# Fitting a minibinder to the helix and strand of a DUF503 protein

How does a small protein grip a surface that is charged in one place and greasy right beside it? This site on a DUF503 domain-containing protein from Bacillota sets a helix lined with aspartates next to a strand bearing valines and an arginine. A binder must compensate for the water it strips from the polar groups while fitting the nonpolar ones.

Target sequence: MQIGVLEIRLHIPWAHSLKEKRMVVKSLLAKLRHVFNVSVAEVAEQDIHQLAVLGIACVTDSAVQADSILDHVLDFVDQNTEATVVGVQREIR

Starting minibinder, 64 residues: MMKKAVFFVGDIYFSLWLMPNGIYALFSPKGQFTFEFEELRAILEKYLSEEELEAVERAAEELQ

This is the structural model for those sequences.
């Protein structure tokens, strides 16, 4: 059993309030849940309106499949939001 | 927008990403690394074979 873990740090310079940031994050989390069989949430920086940190986890039967899933998730986030990716951490357990 | 290269060296999977700020992120079974292009060999030589280093370096050059 392999567990893929990915953390994505986003900068959202046009968000002028926590409400605006939460709308951006909520939309992106919903898209991720719709497209991928993953667990996803905002995991840090919840009180800073120009920053969001997304956490993603998947369960697979191979490390290569876990890496592939996490690569596709990261690419999807980068292509499906105007927010800028400013940090990425990941691990296969 | 980020740029990426995904490749194998032998049976080892590598995923290399270039972030908009010019920082690379390399993901592999041997670890996760972040670096500027000039730091690539200094950081990775302790962890990767010469064949792996050459592949990562070529990929990094292509992403620039």
């Amino acid at each position: 059993m392999q567990i893929g873990v990915l953390e994505i740090r986003l900068h959202i310079p046009w968000a002028h309030s926590l409400k605006e940031k939460r709308m951006v994050v909520k939309s992106l989390l919903a898209k991720l849940r719709h497209v991928f069989n993953v667990s996803v949430a905002e995991v840090a920086e919840q009180d800073i309106h120009q920053l969001a940190v997304l956490g993603i986890a998947c369960v697979t039967d191979s490390a290569v499949q876990a890496d592939s899933i996490l690569d596709h998730v990261l690419d999807f986030v980068d292509q499906n939001t105007e927010a800028t990716v400013v940090g990425v951490q990941r691990e296969i357990r | 927008m980020m740029k990426k290269a995904v490749f194998f060296v032998g049976d080892i999977y590598f995923s290399l990403w270039l972030m908009p700020n010019g920082i690379y992120a390399l993901f592999s079974p041997k670890g996760q690394f972040t670096f500027e292009f000039e730091e690539l060999r200094a950081i990775l030589e302790k962890y990767l074979s010469e064949e792996e280093l050459e592949a990562v370096e070529r990929a990094a050059e292509e992403l620039q």

All structures and binding effects described here are computed, not measured. Each step makes one or more substitutions in the template, the best binder so far, and is judged against it.

## The binder's N-terminus and sheet face

Step 1. What happens on changing methionine 1 to lysine in the binder's opening loop?

Result: Predicted affinity rises sharply. Met1 rests against target Asp78 and Gln79, whereas Lys1 keeps the Asp78 contact and hydrogen bonds to the backbone of Asp78 and Thr81. Carbonyls at the end of a helix welcome a positive donor, which probably explains the gain. Lys1 enters the template.

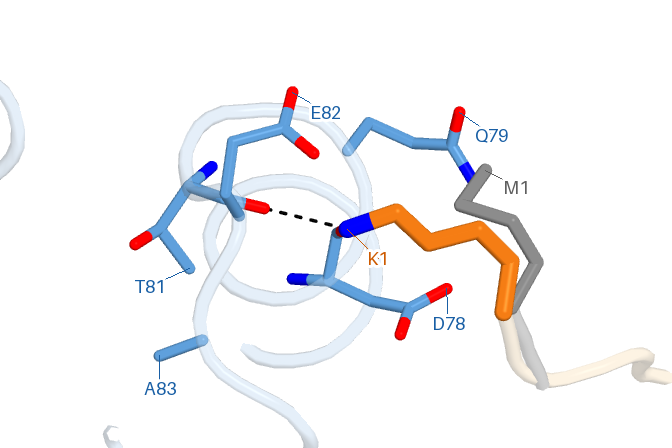
Methionine 1 to lysine, with the old side chain gray, the new one orange, and target residues including Asp78, Gln79 and Thr81 blue. Here and below, any dashes link polar atoms that lie close in one sampled model; a bond that most other predictions lack is treated as absent in the text.

Step 2. How do lysine 4 to arginine and phenylalanine 27 to tyrosine fare in the binder's sheet?

Result: The pair is computed to be unfavorable. Lys4 forms a salt bridge with target Asp75, which Arg4 only grazes. Phe27 lies against target Val88 and Arg90, but Tyr27 keeps only Arg90. Either loss could be responsible.

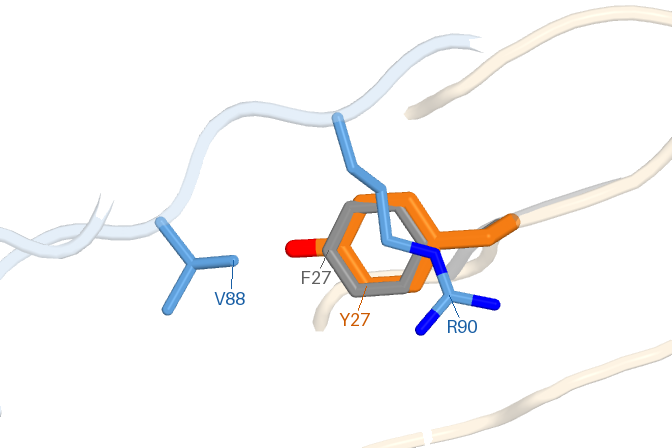
Phenylalanine 27 to tyrosine, beside target Val88 and Arg90.

Step 3. What about methionine 2 to valine with phenylalanine 27 to tryptophan?

Result: This variant is far inferior by the score, and it cannot be placed reliably on the target. In the template, Met2 nestles among target Leu74, Asp78 and Val85, a patch that a short, branched valine may struggle to reach.

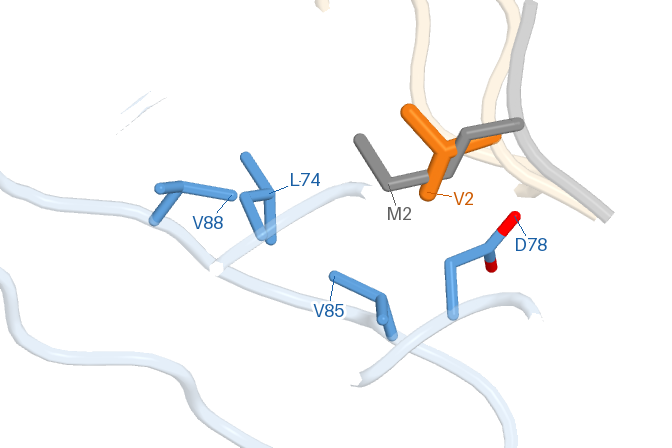
Methionine 2 to valine, near target Leu74, Asp78 and Val85.

Step 4. What follows from methionine 2 to glutamate, lysine 4 to arginine, phenylalanine 8 to valine and phenylalanine 27 to leucine?

Result: The set is predicted to be severely damaging, and no dependable complex emerges. Glu2 would bring negative charge toward target Asp78, while the binder gives up the rings that meet target Val64 (Phe8) and Val88 (Phe27). These possible costs cannot be separated.

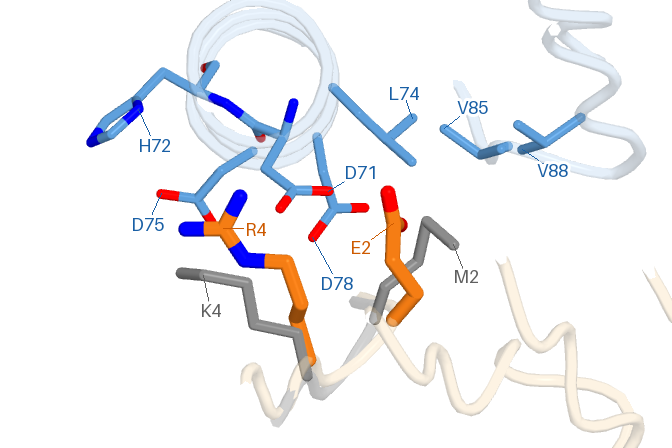
Methionine 2 to glutamate and lysine 4 to arginine, laid onto the template's pose near target Leu74, Asp75 and Asp78.

Step 5. Does valine 6 to alanine, in the binder's first strand, matter?

Result: Predicted affinity falls. Val6 only brushes target Asp71, and Ala6 makes no lasting contact. Binder Tyr13 also stops packing against Asp71, so the valine may help position its neighbor.

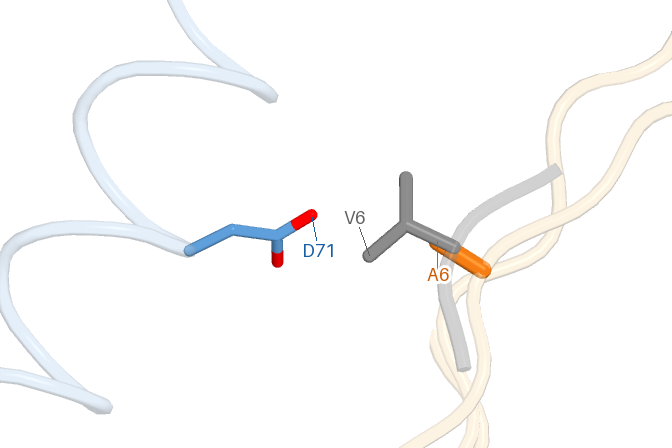
Valine 6 to alanine, near target Asp71.

Step 6. What does phenylalanine 27 to tryptophan do alone?

Result: It is predicted to be deleterious. Trp27 keeps target Val88 and Arg90 and adds Leu74, while binder Met19 reaches target Gly87, so the contacts do not explain the decline. The larger drop in step 3 suggests that Val2 carries its own cost.

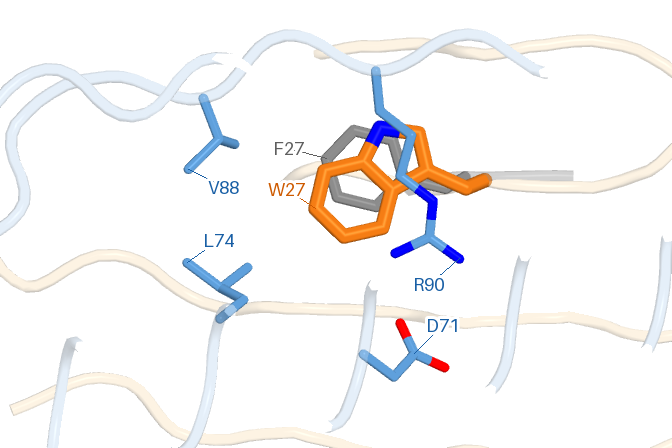
Phenylalanine 27 to tryptophan, among target Leu74, Val88 and Arg90.

## Between the target's aspartates and Arg90

Step 7. How does the binder respond to lysine 1 to arginine, tyrosine 13 to arginine, glutamine 32 to serine and leucine 40 to methionine?

Result: The combination is superior by the score and becomes the template. In the second strand, Arg13 replaces tyrosine's packing and hydrogen bond at the target helix with a salt bridge to Asp71, though it sits near the like charge of target Arg90. Arg1 and Ser32 preserve their predecessors' bonds to the target backbone, and helical Met40 has no stable target contact. Binder Met19 now lies along target Val85, Val86 and Gly87. The charge pairing plausibly helps, but no substitution is isolated.

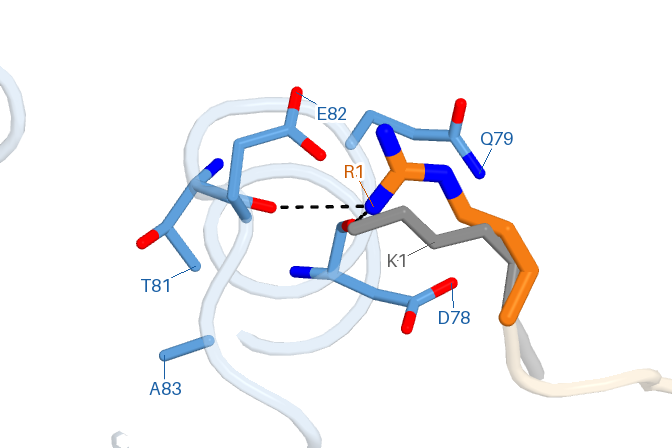
Lysine 1 to arginine, beside target Asp78, Gln79 and Thr81.

Step 8. What comes of methionine 2 to isoleucine, valine 6 to alanine, arginine 13 to isoleucine and phenylalanine 27 to tyrosine?

Result: Predicted affinity falls steeply, leaving the binder's placement uncertain. Ile13 cannot form a salt bridge with target Asp71, and Ala6 is unfavorable alone in step 5, so several penalties may be accumulating.

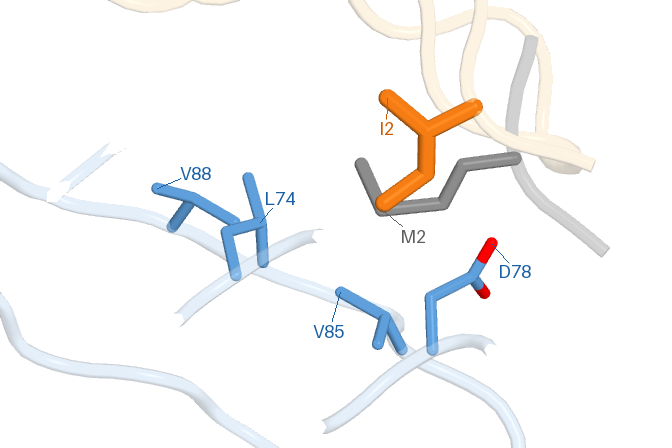
Methionine 2 to isoleucine, near target Leu74, Asp78 and Val85.

Step 9. What is the effect of arginine 1 to lysine with serine 28 to asparagine?

Result: The pair is predicted to be advantageous, and both substitutions join the template. Lys1 makes the same contacts as Arg1. In the third strand, Ser28 has no steady partner, but Asn28 forms a backbone hydrogen bond with target Arg90. Binder Lys4 gains a salt bridge to target Asp71, and binder Pro29 meets target Ala63. Binder Arg13 adds a bridge to target Asp67 and no longer crowds Arg90. The sheet seems to settle differently, though either substitution could contribute.

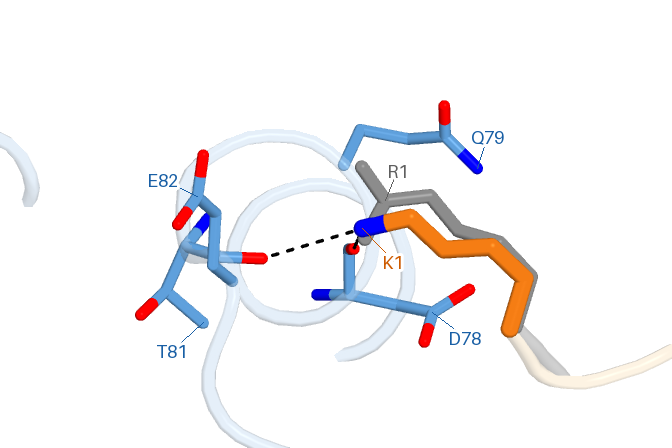
Arginine 1 to lysine, beside target Asp78, Gln79 and Thr81.

Step 10. How about lysine 4 to leucine, tryptophan 17 to methionine, proline 29 to tryptophan and threonine 34 to leucine?

Result: Together they are computed to be highly unfavorable, with no trustworthy binding geometry. Leu4 cannot pair with target Asp71 as lysine does. Met17 lacks the indole that hydrogen bonds to that aspartate and covers target Leu74 and Asp75. A weakened hold on the helix is a likely cause.

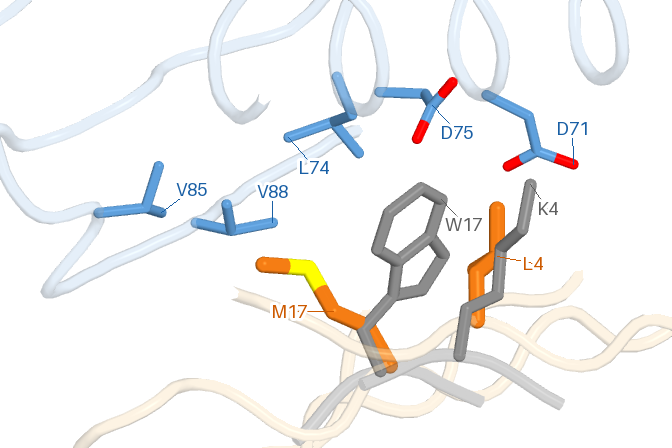
Tryptophan 17 to methionine and lysine 4 to leucine, facing target Asp71, Leu74 and Asp75.

## Along the target's strand

Step 11. What happens with serine 32 to glutamine in the binder's fourth strand?

Result: Restoring the starting residue is predicted to be strongly deleterious. Gln32 keeps serine's bond to the target's Arg90 backbone, adds one to the Val88 backbone, and leans on Gln89 instead of Arg90. Elsewhere, binder Asn28 loses target Arg90, Pro29 leaves target Ala63, Lys4 switches from target Asp71 to Asp75, and Arg13 again approaches Arg90. The longer side chain appears to gain a local bond at the expense of the wider fit.

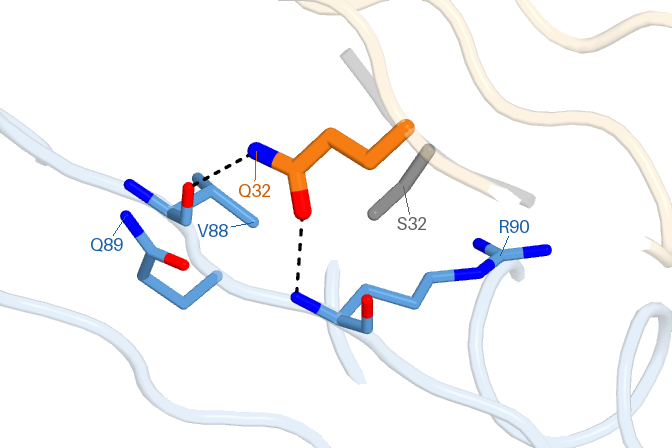
Serine 32 to glutamine, alongside target Val88, Gln89 and Arg90.

Step 12. Where do lysine 1 to serine, lysine 4 to arginine, proline 29 to alanine and serine 32 to tyrosine lead?

Result: The variant is far inferior by the score, and its position on the target is unresolved. Ser1 is probably too short to reproduce lysine's bonds at the end of the target helix, and bulky Tyr32 may disturb the fit as glutamine seems to.

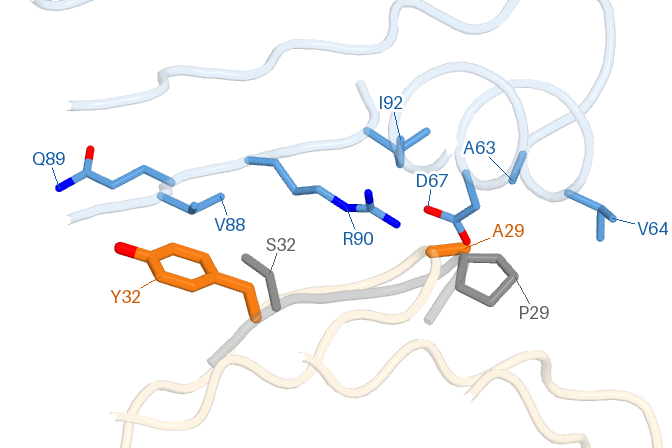
Proline 29 to alanine and serine 32 to tyrosine, near target Ala63, Asp67 and Arg90.

Step 13. What of arginine 13 to glutamine, asparagine 21 to methionine, phenylalanine 27 to leucine and proline 29 to arginine?

Result: Predicted affinity drops greatly, and the modelled complex is too uncertain to read. Gln13 lacks the charge that pairs with target Asp67 and Asp71, and Met21 lacks the amide that bonds to the target's Val86 backbone. Both are plausible contributors.

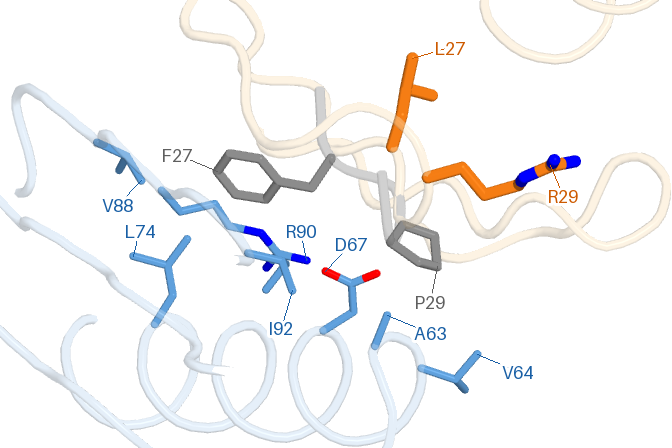
Proline 29 to arginine and phenylalanine 27 to leucine, near target Ala63, Asp67, Val88 and Arg90.

Step 14. How does phenylalanine 27 to tyrosine combine with serine 32 to glutamine?

Result: The pair is predicted to be damaging. Tyr27 loses target Val88, as in step 2, perhaps because its hydroxyl suits that nonpolar spot poorly. Gln32 engages target Gln89, while binder Lys4 shifts to target Asp75 and Met19 leaves target Val85 and Val86. The contacts do not clearly explain why the penalty is smaller than for Gln32 alone.

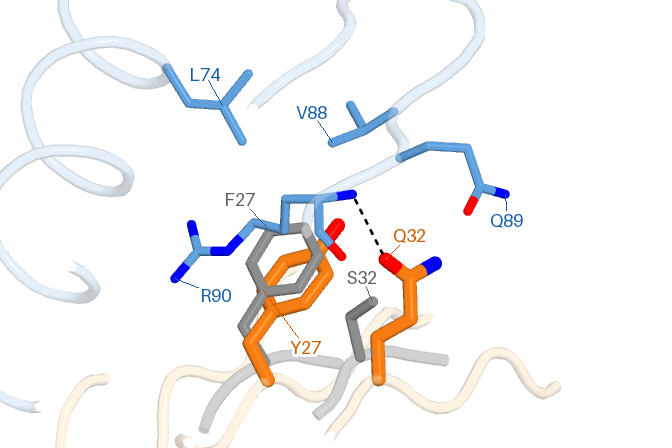
Phenylalanine 27 to tyrosine and serine 32 to glutamine, beside target Val88, Gln89 and Arg90.

Step 15. What does asparagine 21 to isoleucine do in the loop after the binder's second strand?

Result: This single substitution is computed to be very unfavorable, and no reliable docking remains. Asn21 hydrogen bonds to the backbone of target Val86. Isoleucine's side chain cannot, suggesting that this bond, or the loop shape asparagine allows, helps anchor the binder.

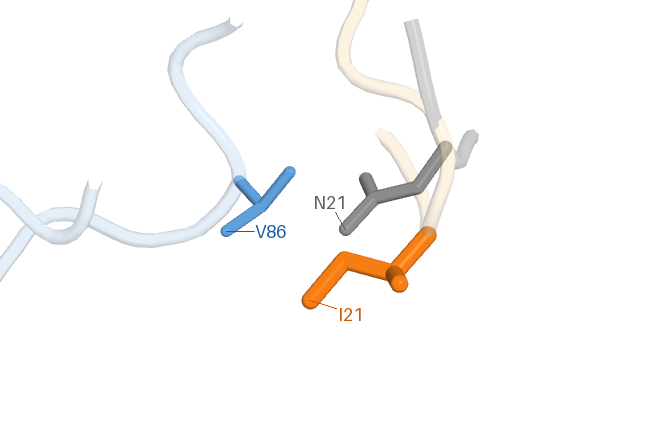
Asparagine 21 to isoleucine, next to target Val86.

## The binder's loops and second strand

Step 16. How do leucine 18 to arginine, proline 20 to alanine, proline 29 to serine and threonine 34 to arginine fare?

Result: The design is inferior by the score. Pro20 sits against target Thr84, and Pro29 against target Ala63 and Asp67, but their replacements only skim those residues. Neither new arginine finds a firm partner. Looser loops may be the cause.

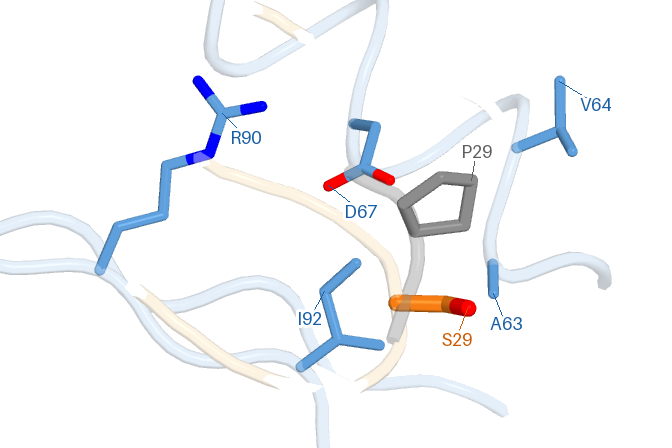
Proline 29 to serine, near target Ala63, Asp67 and Ile92.

Step 17. What follows from arginine 13 to histidine with tryptophan 17 to phenylalanine?

Result: Predicted affinity falls sharply, with no convincing bound arrangement. Histidine is mostly neutral and phenylalanine has no ring NH to donate, so both substitutions probably weaken the hold on target Asp71.

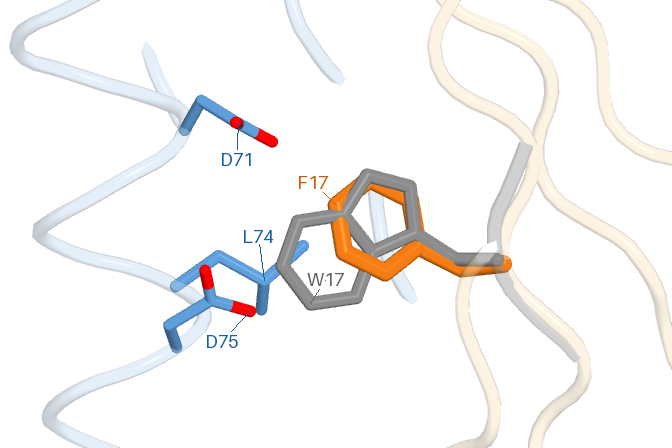
Tryptophan 17 to phenylalanine, facing target Asp71, Leu74 and Asp75.

Step 18. What about lysine 1 to methionine, asparagine 28 to serine, proline 29 to serine and phenylalanine 37 to arginine?

Result: These are predicted to be highly deleterious together. Met1 forfeits the bonds to the target backbone at Asp78 and Thr81, reversing step 1. Ser28 loses the bond to target Arg90, and Ser29 merely brushes target Asp67. Position 37 has no steady target contact either way, so any effect there is probably indirect.

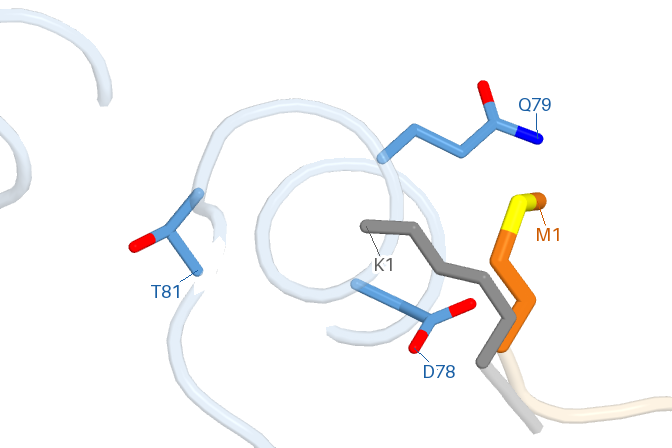
Lysine 1 to methionine, beside target Asp78, Gln79 and Thr81.

Step 19. What is the effect of methionine 19 to asparagine, asparagine 21 to glutamate, proline 29 to glutamate and glutamate 62 to lysine?

Result: The set is computed to be strongly unfavorable. Asn19 trades methionine's packing along the target strand for a hydrogen bond to the Val85 backbone. Glu21 loses the bond to target Val86, Glu29 loses the packing on target Ala63 and Asp67, and binder Lys62 stays out of the interface. Lost packing and added acids near an acidic surface may both count.

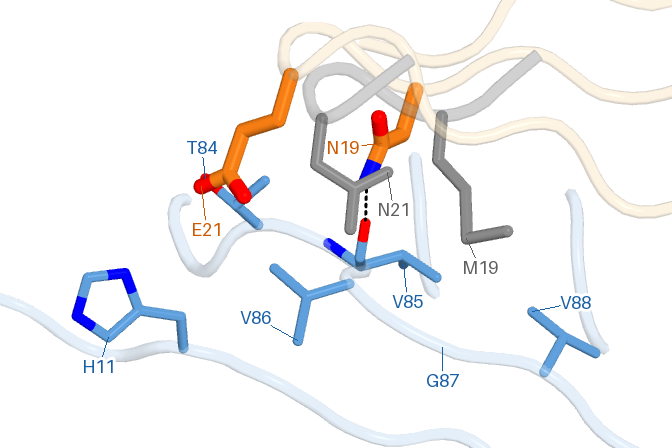
Methionine 19 to asparagine and asparagine 21 to glutamate, along target Thr84, Val85, Val86 and Gly87.

## The whole interface

The best design is the template from step 9, far superior to the start by the score and with a confidently predicted interface. It carries Lys1, Arg13, Asn28, Ser32 and Met40.

Final sequence: KMKKAVFFVGDIRFSLWLMPNGIYALFNPKGSFTFEFEEMRAILEKYLSEEELEAVERAAEELQ

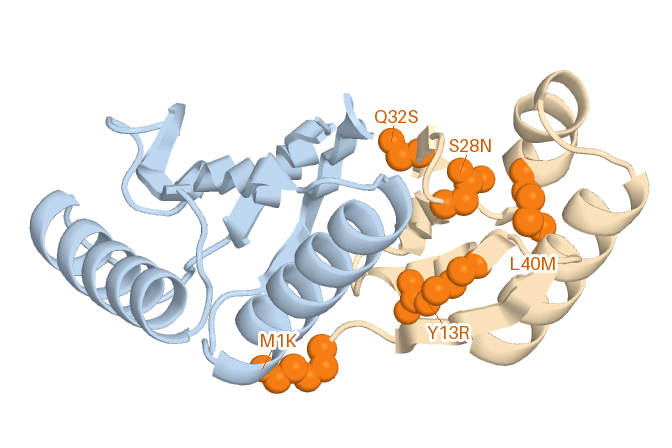
The final complex, with the target pale blue, the binder pale orange, and side chains that differ from the start as orange spheres.

Along the target's acidic helix, the predictions favor positive charges and hydrogen bond donors. Binder position 1 suits lysine or arginine, reaching the backbone at the helix end. Binder Lys4, Arg13, Ser15 and Trp17 converge on target Asp71, with Arg13 also bridging to Asp67, although support for these comes from contacts and combined substitutions.

Toward the target's strand, the favored binder offers nonpolar packing from Met2, Met19 and Phe27, backbone-level hydrogen bonds involving Asn21 and Asn28, and a small serine at 32. It also keeps Val6 and the loop prolines at 20 and 29.

Single substitutions argue against methionine at 1, alanine at 6, isoleucine at 21, tryptophan at 27 and glutamine at 32. Trp27 and Gln32 both reach new target residues yet lower predicted affinity, so the predictions favor a side chain that preserves the fit of the whole interface over one that simply touches more of it.